Interviewer: The target is a PIN domain-containing protein from Chloroflexota.

Target sequence: MNDRPPIFVDTGPWIGLMDPRDQWRNDAEREMATLNQQGRILVTTNWVLAEAYTGLVDRISRAAIARLRAMVYESSLIKVVRIDEFIEIAAWRKFLRYDDKDVSMTDCTSFAVMEQFGLNMAFTFDEHFRQVGFLALPQIDQE

Starting nanobody, numbered sequentially rather than by an antibody scheme: DVQLVESGGGLVQPGGSLRLSCAASESIVSTYAMAWYRQGPGEQRELVAVILINGNTRYADSVKGRFTISRDNAKNMVYLLMSNLRPEDTAVYYCNREFWGPWGQGTQVTVSS

In silico complex, binder last:
């Protein structure tokens, strides 16, 4: 079951799953349900989660944000990579290199994690992941 | 299919040392973060050590300073050098790409006085 590649989860999907008014709500729910049904291992970072919590602060209650955190850290299928100094330095170099793109520093830490851990697929609504060479879910032309 | 075969386990006295080996498919050791996990009796499997593609390493707090993960890309091997072993290190040890399953048979390490 878990012989399939892990999936990196970006900020947008976390926000979409928690905010009923988010433009990506339905897409986020549908894709997460598919990934859960497949038993996929999901990987995210403490920086992505911090970005999601911050983005949700004016959209949902602090109690609901706490429930997101609990769900993530209590799941045996969701793994949280802590951004250490080495990943941060690698991400900073990417941030400076992508000066022609509107790429956040958090995205650059995600790219560095994906590169250094050998992950090639992300659950994201951010086109920057495809632009830098990763595969993205939901797939655009799968059906 | 990727195959990973763990070896090198055995019975060792507290304070002793042991080196575990993991033989992997030709290209996998340099292409993914590689990890050692362990599972003690009645316990959940836990991450012990990881070596990233760029060679950086991370360790569980319980083994920092005592265990060293390394690899040999040319031989497609990953190693875990365990020093100053304690009874609580007793477990089946597994090697895999980090965040991947399924798991193989593992190799048993028993630390007993």
């Amino acid at each position: 079951m878990n012989d399939r590649p892990p999936i990196f989860v970006d900020t947008g999907p976390w926000i979409g799953l928690m905010d009923p008014r988010d433009q990506w709500r339905n897409d986020a729910e549908r894709e997460m349900a598919t990934l859960n049904q497949q038993g996929r291992i999901l990987v995210t970072t403490n920086w992505v989660l911090a970005e999601a919590y911050t983005g949700l602060v004016d959209r949902i209650s602090r109690a609901a944000i706490a429930r997101l955190r609990a769900m993530v850290y209590e799941s045996s299928l969701i793994k949280v990579v802590r951004i250490d100094e080495f990943i941060e330095i690698a991400a900073w170099r990417k941030f400076l290199r992508y000066d022609d793109k509107d790429v956040s520093m958090t995205d650059c830490t995600s790219f560095a994690v994906m590169e250094q851990f050998g992950l090639n697929m992300a659950f994201t609504f951010d086109e920057h992941f495809r632009q830098v060479g990763f595969l993205a879910l939901p797939q655009i032309d799968q059906e | 299919d990727v195959q990973l075969v763990e070896s090198g386990g055995g019975l060792v006295q507290p304070g002793g040392s042991l080196r575990l080996s993991c033989a992997a498919s030709e290209s996998i050791v340099s292409t993914y973060a590689m990890a050692w996990y362990r599972q003690g009796p009645g316990e959940q499997r836990e991450l012990v050590a990881v070596i990233l593609i760029n060679g950086n390493t991370r360790y569980a707090d319980s083994v920092k300073g005592r265990f060293t993960i390394s690899r040999d890309n040319a031989k497609n091997m990953v190693y875990l050098l365990m020093s100053n072993l304690r009874p609580e290190d007793t477990a089946v040890y597994y090697c895999n790409r980090e965040f991947w399953g399924p798991w193989g048979q593992g190799t048993q390490v028993t630390v007993s006085s």

Designer: All the structures and binding changes here are computed by a predictive model, and none is measured.

Interviewer: The first step changes the binder's phenylalanine 99 to leucine, in CDR3. What happens?

Designer: It is predicted to weaken binding greatly, so the starting design remains the reference. Phe99 lies against the target's Pro6, Val43, Lys79, Val81 and Phe117, a largely nonpolar patch. With leucine, no reliable complex emerges. Leucine is hydrophobic too, but it probably cannot cover this surface as a broad, flat ring does.

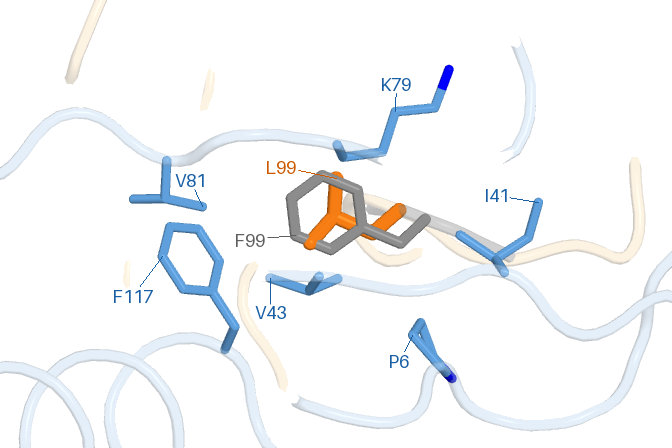
Phenylalanine 99 to leucine, with the old side chain in gray, the new one in orange and target residues, including Pro6, Val43 and Phe117, in blue. Only one of the repeated predictions is pictured each time, with dashes for its possible hydrogen bonds; a bond that most other predictions lack is treated as absent in the text.

Interviewer: What about leucine 52 to isoleucine, in the binder's CDR2?

Designer: Predicted affinity decreases sharply, and leucine stays. Leu52 rests on the target's Phe117, whereas the variant has no trustworthy placement. Isoleucine is the same size but branches closer to the backbone, which suggests that shape matters here.

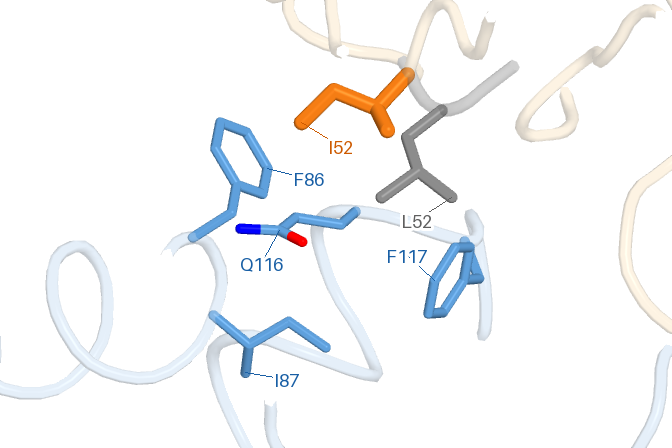
Leucine 52 to isoleucine, near target residues Phe86, Ile87, Gln116 and Phe117.

Interviewer: Back in CDR3, how does tryptophan 100 to tyrosine fare?

Designer: It ranks better and becomes the reference. Trp100 lies on Asp3, Pro5 and Pro6 in the target's N-terminal loop. Tyrosine keeps both prolines, though not Asp3 in this model. Aromatic faces pair well with proline rings, and the smaller ring may fit more comfortably, but the contacts alone don't explain the gain.

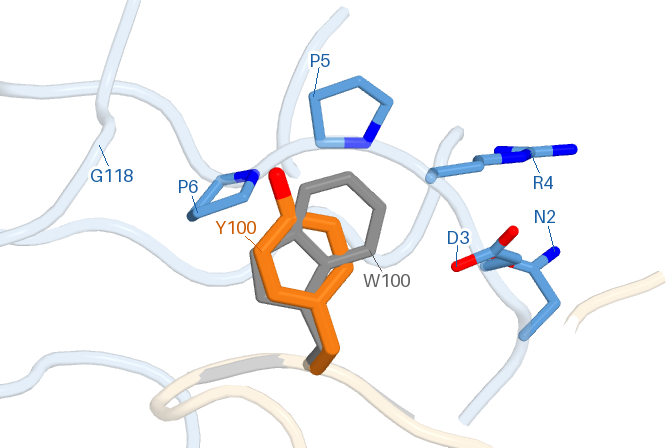
Tryptophan 100 to tyrosine, beside target residues Asp3, Pro5 and Pro6.

Interviewer: And alanine 33 to aspartate, in CDR1?

Designer: That is predicted to be very damaging, so we keep alanine. Its methyl group sits against the target's Phe117. The variant's position on the target is uncertain, but a likely problem is placing a carboxylate, which favors water, against a nonpolar ring.

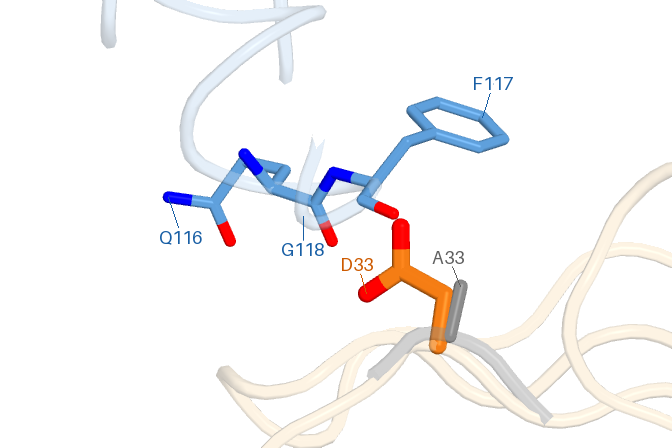
Alanine 33 to aspartate, overlaid on the earlier design's pose, with target residues Gln116, Phe117 and Gly118.

Interviewer: What does arginine 58 to methionine do in CDR2?

Designer: It ranks worse, and the reference is unchanged. Arg58 forms a salt bridge with the target's Asp84, donates a hydrogen bond to the backbone of Arg82 and leans on Phe117. Methionine only grazes Asp84 and Phe117. It offers a long, flexible chain without a charge or a donor, so the missing polar bonds probably account for the decline.

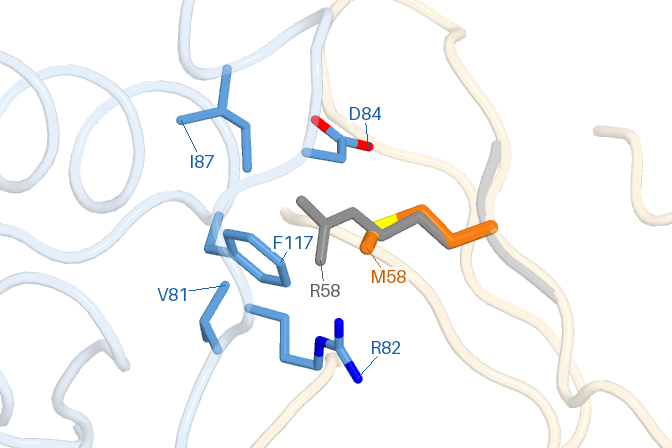
Arginine 58 to methionine, with target residues Arg82, Asp84 and Phe117.

Interviewer: How about glycine 101 to asparagine, in CDR3?

Designer: This replacement is predicted to strengthen binding, and it joins Tyr100 in the reference. Gly101 makes only glancing contact with the target's Asp3, and Asn101 is similarly tentative with Asn2 and Ile41. That hardly explains the improvement. One possibility is that replacing a very flexible glycine steadies the loop.

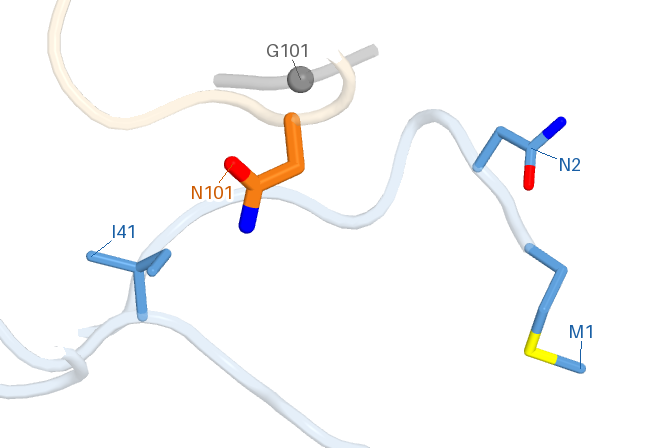
Glycine 101 to asparagine, near target residues Met1, Asn2 and Ile41.

Interviewer: What comes of asparagine 54 to lysine, in CDR2?

Designer: Predicted affinity falls steeply, so Asn54 is retained. It nestles against the target's Gln116 and forms a hydrogen bond with it. The lysine variant yields no dependable arrangement. I infer that a short amide suits this close pairing better than a long, charged chain that can only donate hydrogen bonds.

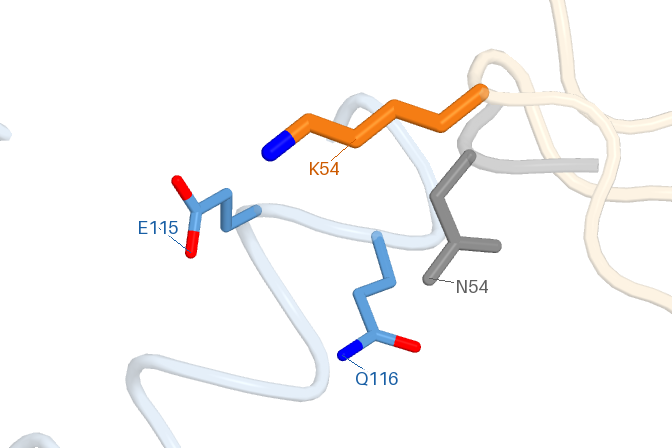
Asparagine 54 to lysine, beside target residues Glu115 and Gln116.

Interviewer: Returning to the binder's position 52, what about leucine 52 to aspartate?

Designer: It ranks far worse and is dropped. The model cannot settle on a complex. Aspartate branches at the same point as leucine, but it would present a negative charge to the target's Phe117, probably shedding water with little in return.

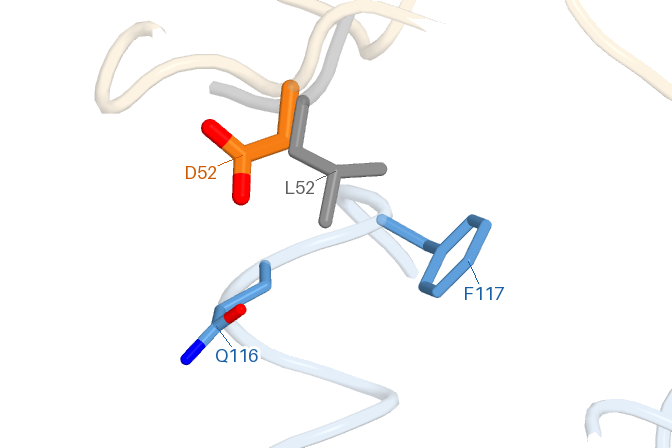
Leucine 52 to aspartate, overlaid on the earlier design's pose, with target residues Gln116 and Phe117.

Interviewer: And leucine 52 to histidine?

Designer: That too is predicted to weaken binding severely, leaving the reference as it is. A ring could in principle stack on the target's Phe117, but no convincing binding mode appears. Histidine is flatter and more polar than leucine, and either difference could spoil the fit.

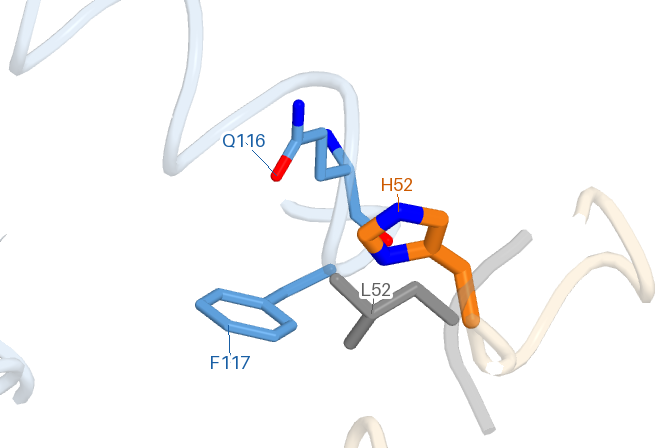
Leucine 52 to histidine, next to target residues Gln116 and Phe117.

Interviewer: How does the binder respond to arginine 58 to asparagine?

Designer: Predicted affinity decreases greatly, and arginine stays. Asn58 merely brushes the target's Asp84, losing the salt bridge and the bond to the Arg82 backbone. The binder's Asn54 gains a hydrogen bond to Gln116 involving the backbone, which apparently doesn't compensate. Taken with methionine, this suggests that the position needs both reach and a positively charged donor.

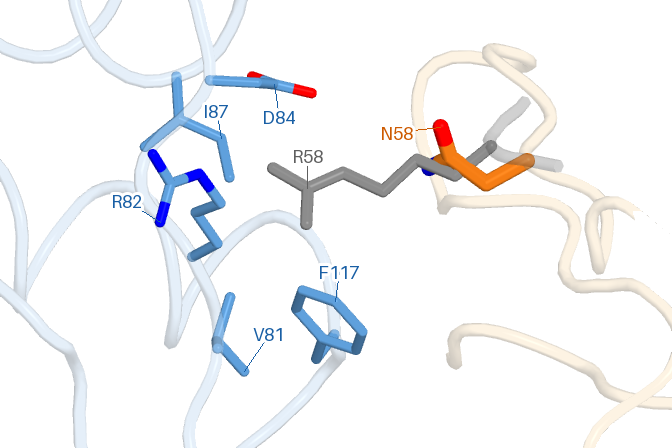
Arginine 58 to asparagine, with target residues Arg82, Asp84 and Phe117.

Interviewer: What about proline 102 to asparagine, at the end of CDR3?

Designer: It is predicted to be highly advantageous, so the reference now carries Tyr100, Asn101 and Asn102. Pro102 only skims the target's Asn2, while Asn102 sits against Asp3. The binder's neighboring Asn101 also settles onto the target's Ile41. Removing proline's backbone constraint may let the loop lie closer, so the benefit could come from loop shape as much as from the new side chain.

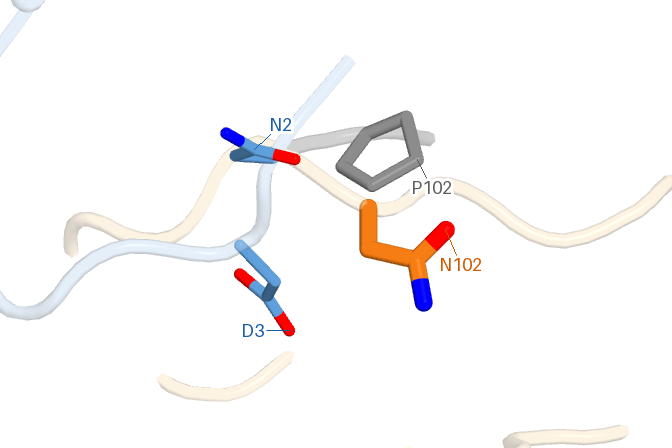
Proline 102 to asparagine, near target residues Asn2 and Asp3.

Interviewer: With that CDR3 in place, what does phenylalanine 99 to aspartate do?

Designer: It ranks far below the reference, which keeps Phe99. No reliable complex is predicted. Aspartate would put a small, charged group where the ring spans the target's Pro6, Val43, Lys79, Val81 and Phe117. Pairing with Lys79 is conceivable, but both this result and the leucine one point to a need for broad nonpolar coverage.

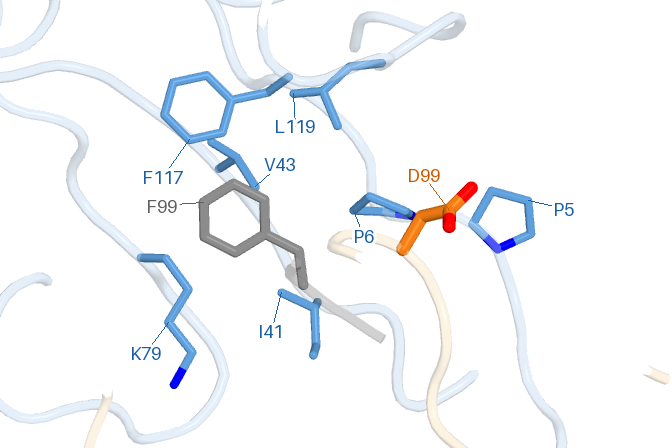
Phenylalanine 99 to aspartate, overlaid on the earlier design's pose, with target residues including Pro6, Val43, Lys79 and Phe117.

Interviewer: Over in CDR2, how does leucine 52 to phenylalanine compare?

Designer: It is predicted to weaken binding substantially and is not carried forward. In the current reference, Leu52 contacts the target's Gln116 and Phe117, and phenylalanine contacts both as well. The losses are nearby: the binder's Asn54 gives up its hydrogen bond and packing with Gln116, and Arg58 loses its bond to the target's Arg82 backbone. The larger ring seems to keep its own partners while displacing its neighbors.

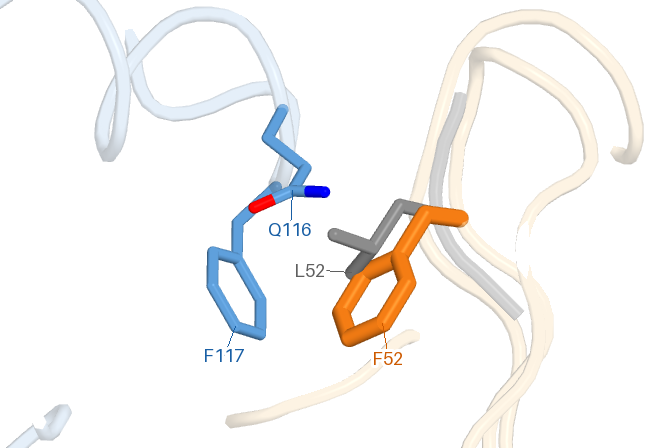
Leucine 52 to phenylalanine, against target residues Gln116 and Phe117.

Interviewer: What happens with tyrosine 100 to asparagine?

Designer: Predicted affinity drops a long way, so tyrosine remains. Tyr100 now covers the target's Asp3, Pro5 and Pro6, whereas Asn100 has only faint contact with Asn2 and Ile41. The binder's Asn102 also comes off Asp3. In CDR1, Tyr32 gains contact with the target's Gly118, and Ala33 forms a hydrogen bond with Phe117, backbone to backbone. Those gains apparently cannot make up for the missing ring on the prolines.

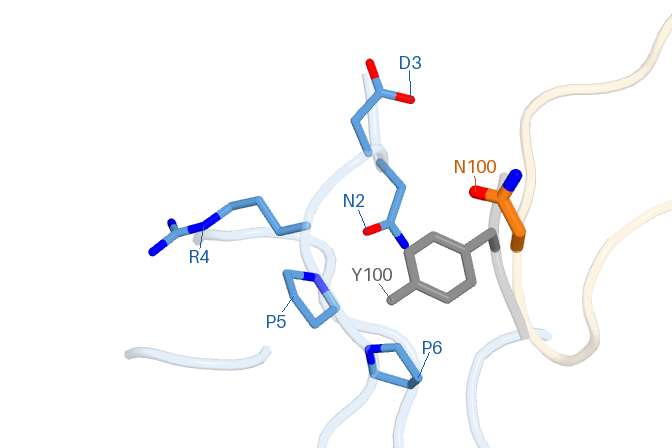
Tyrosine 100 to asparagine, with target residues Asn2, Asp3, Pro5 and Pro6.

Interviewer: And tyrosine 100 to valine?

Designer: That ranks much worse, and the reference stands. Valine no longer rests on the target's Asp3, Pro5 or Pro6, and it scarcely reaches Ile41. The binder's Asn54 adds a hydrogen bond to Gln116 involving the backbone, without rescuing the result. Being nonpolar seems insufficient when the side chain is this short.

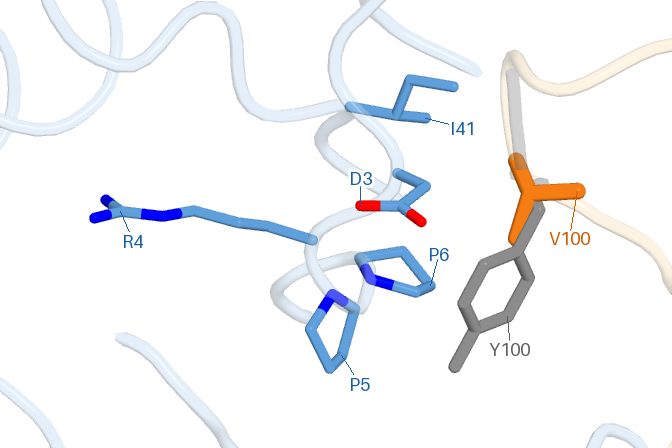
Tyrosine 100 to valine, with target residues Asp3, Pro5, Pro6 and Ile41.

Interviewer: What is the result of leucine 52 to asparagine?

Designer: The replacement is predicted to be severely damaging, so Leu52 stays. The variant cannot be placed on the target with any certainty. Asparagine roughly shares leucine's outline and has no charge, yet its polar amide is probably a poor substitute against the target's Gln116 and Phe117. Together, the replacements here suggest that nonpolar character and precise shape both matter.

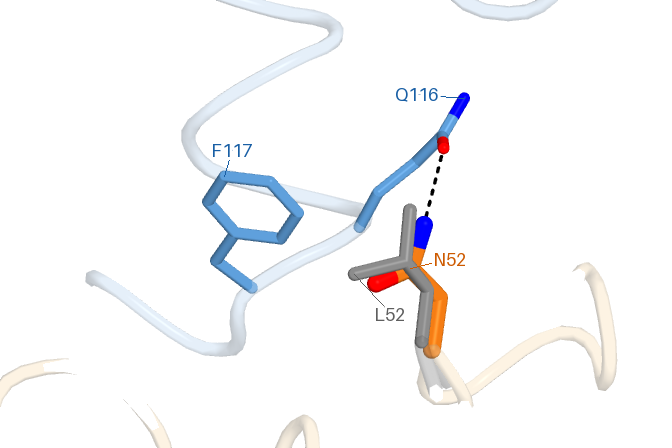
Leucine 52 to asparagine, beside target residues Gln116 and Phe117.

Interviewer: How does tyrosine 100 to lysine fare?

Designer: It is predicted to weaken binding markedly, and tyrosine is kept. Lys100 forms hydrogen bonds to the backbone of the target's Asn2 and Asp3, and the binder's Ala33 gains a backbone hydrogen bond with Phe117. However, the packing on Pro5 and Pro6 disappears, and the binder's Asn102 loses Asp3. The new hydrogen bonds appear to be worth less than an aromatic face on those prolines.

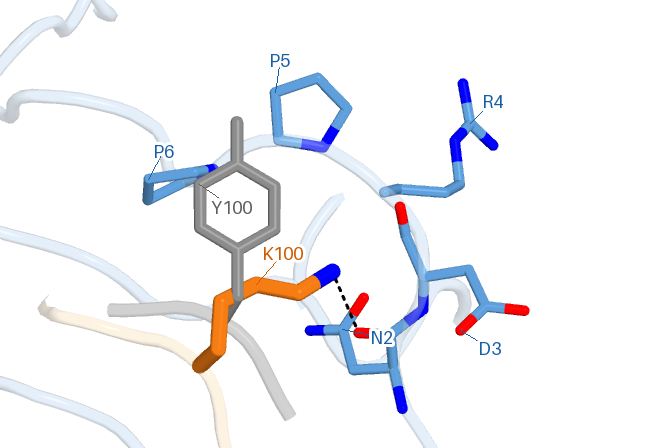
Tyrosine 100 to lysine, with target residues Asn2, Asp3, Pro5 and Pro6.

Interviewer: Which design comes out best overall?

Designer: The one combining tryptophan 100 to tyrosine, glycine 101 to asparagine and proline 102 to asparagine. It ranks far better than the start, and its interface is modelled with confidence. It also shows a salt bridge between the binder's Arg97 and the target's Asp3, which I can't assign to any single replacement.

Final sequence: DVQLVESGGGLVQPGGSLRLSCAASESIVSTYAMAWYRQGPGEQRELVAVILINGNTRYADSVKGRFTISRDNAKNMVYLLMSNLRPEDTAVYYCNREFYNNWGQGTQVTVSS

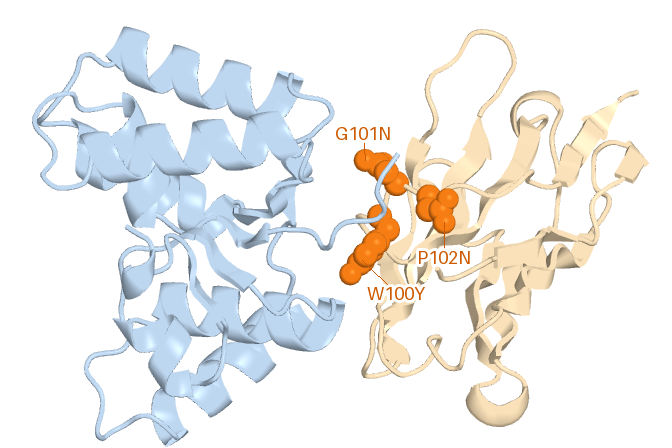
The whole final complex, with the target in pale blue, the binder in pale orange and side chains that differ from the start as orange spheres.

Interviewer: So what does this target want from a binder?

Designer: The predictions favor closely fitted nonpolar side chains around the target's Phe117: a broad aromatic ring at binder position 99, leucine at 52 and a small alanine at 33. Polar contacts flank them. The binder's Asn54 and the backbone of Ile53 pair with the target's Gln116, while Arg58 supplies the length and charge to engage Asp84 and the Arg82 backbone.

Along the target's N-terminal loop, they favor an aromatic residue at binder position 100 over Pro5 and Pro6, with tyrosine ahead of tryptophan. Asparagines at 101 and 102, lying against the target's Ile41 and Asp3, are preferred to the original glycine and proline.

They argue against giving up either aromatic ring, putting aspartate beside Phe117, changing the shape or polarity of Leu52, placing lysine at 54 or removing the charge at 58. Even an added hydrogen bond is predicted to be a poor trade when it costs the packing on the target's prolines.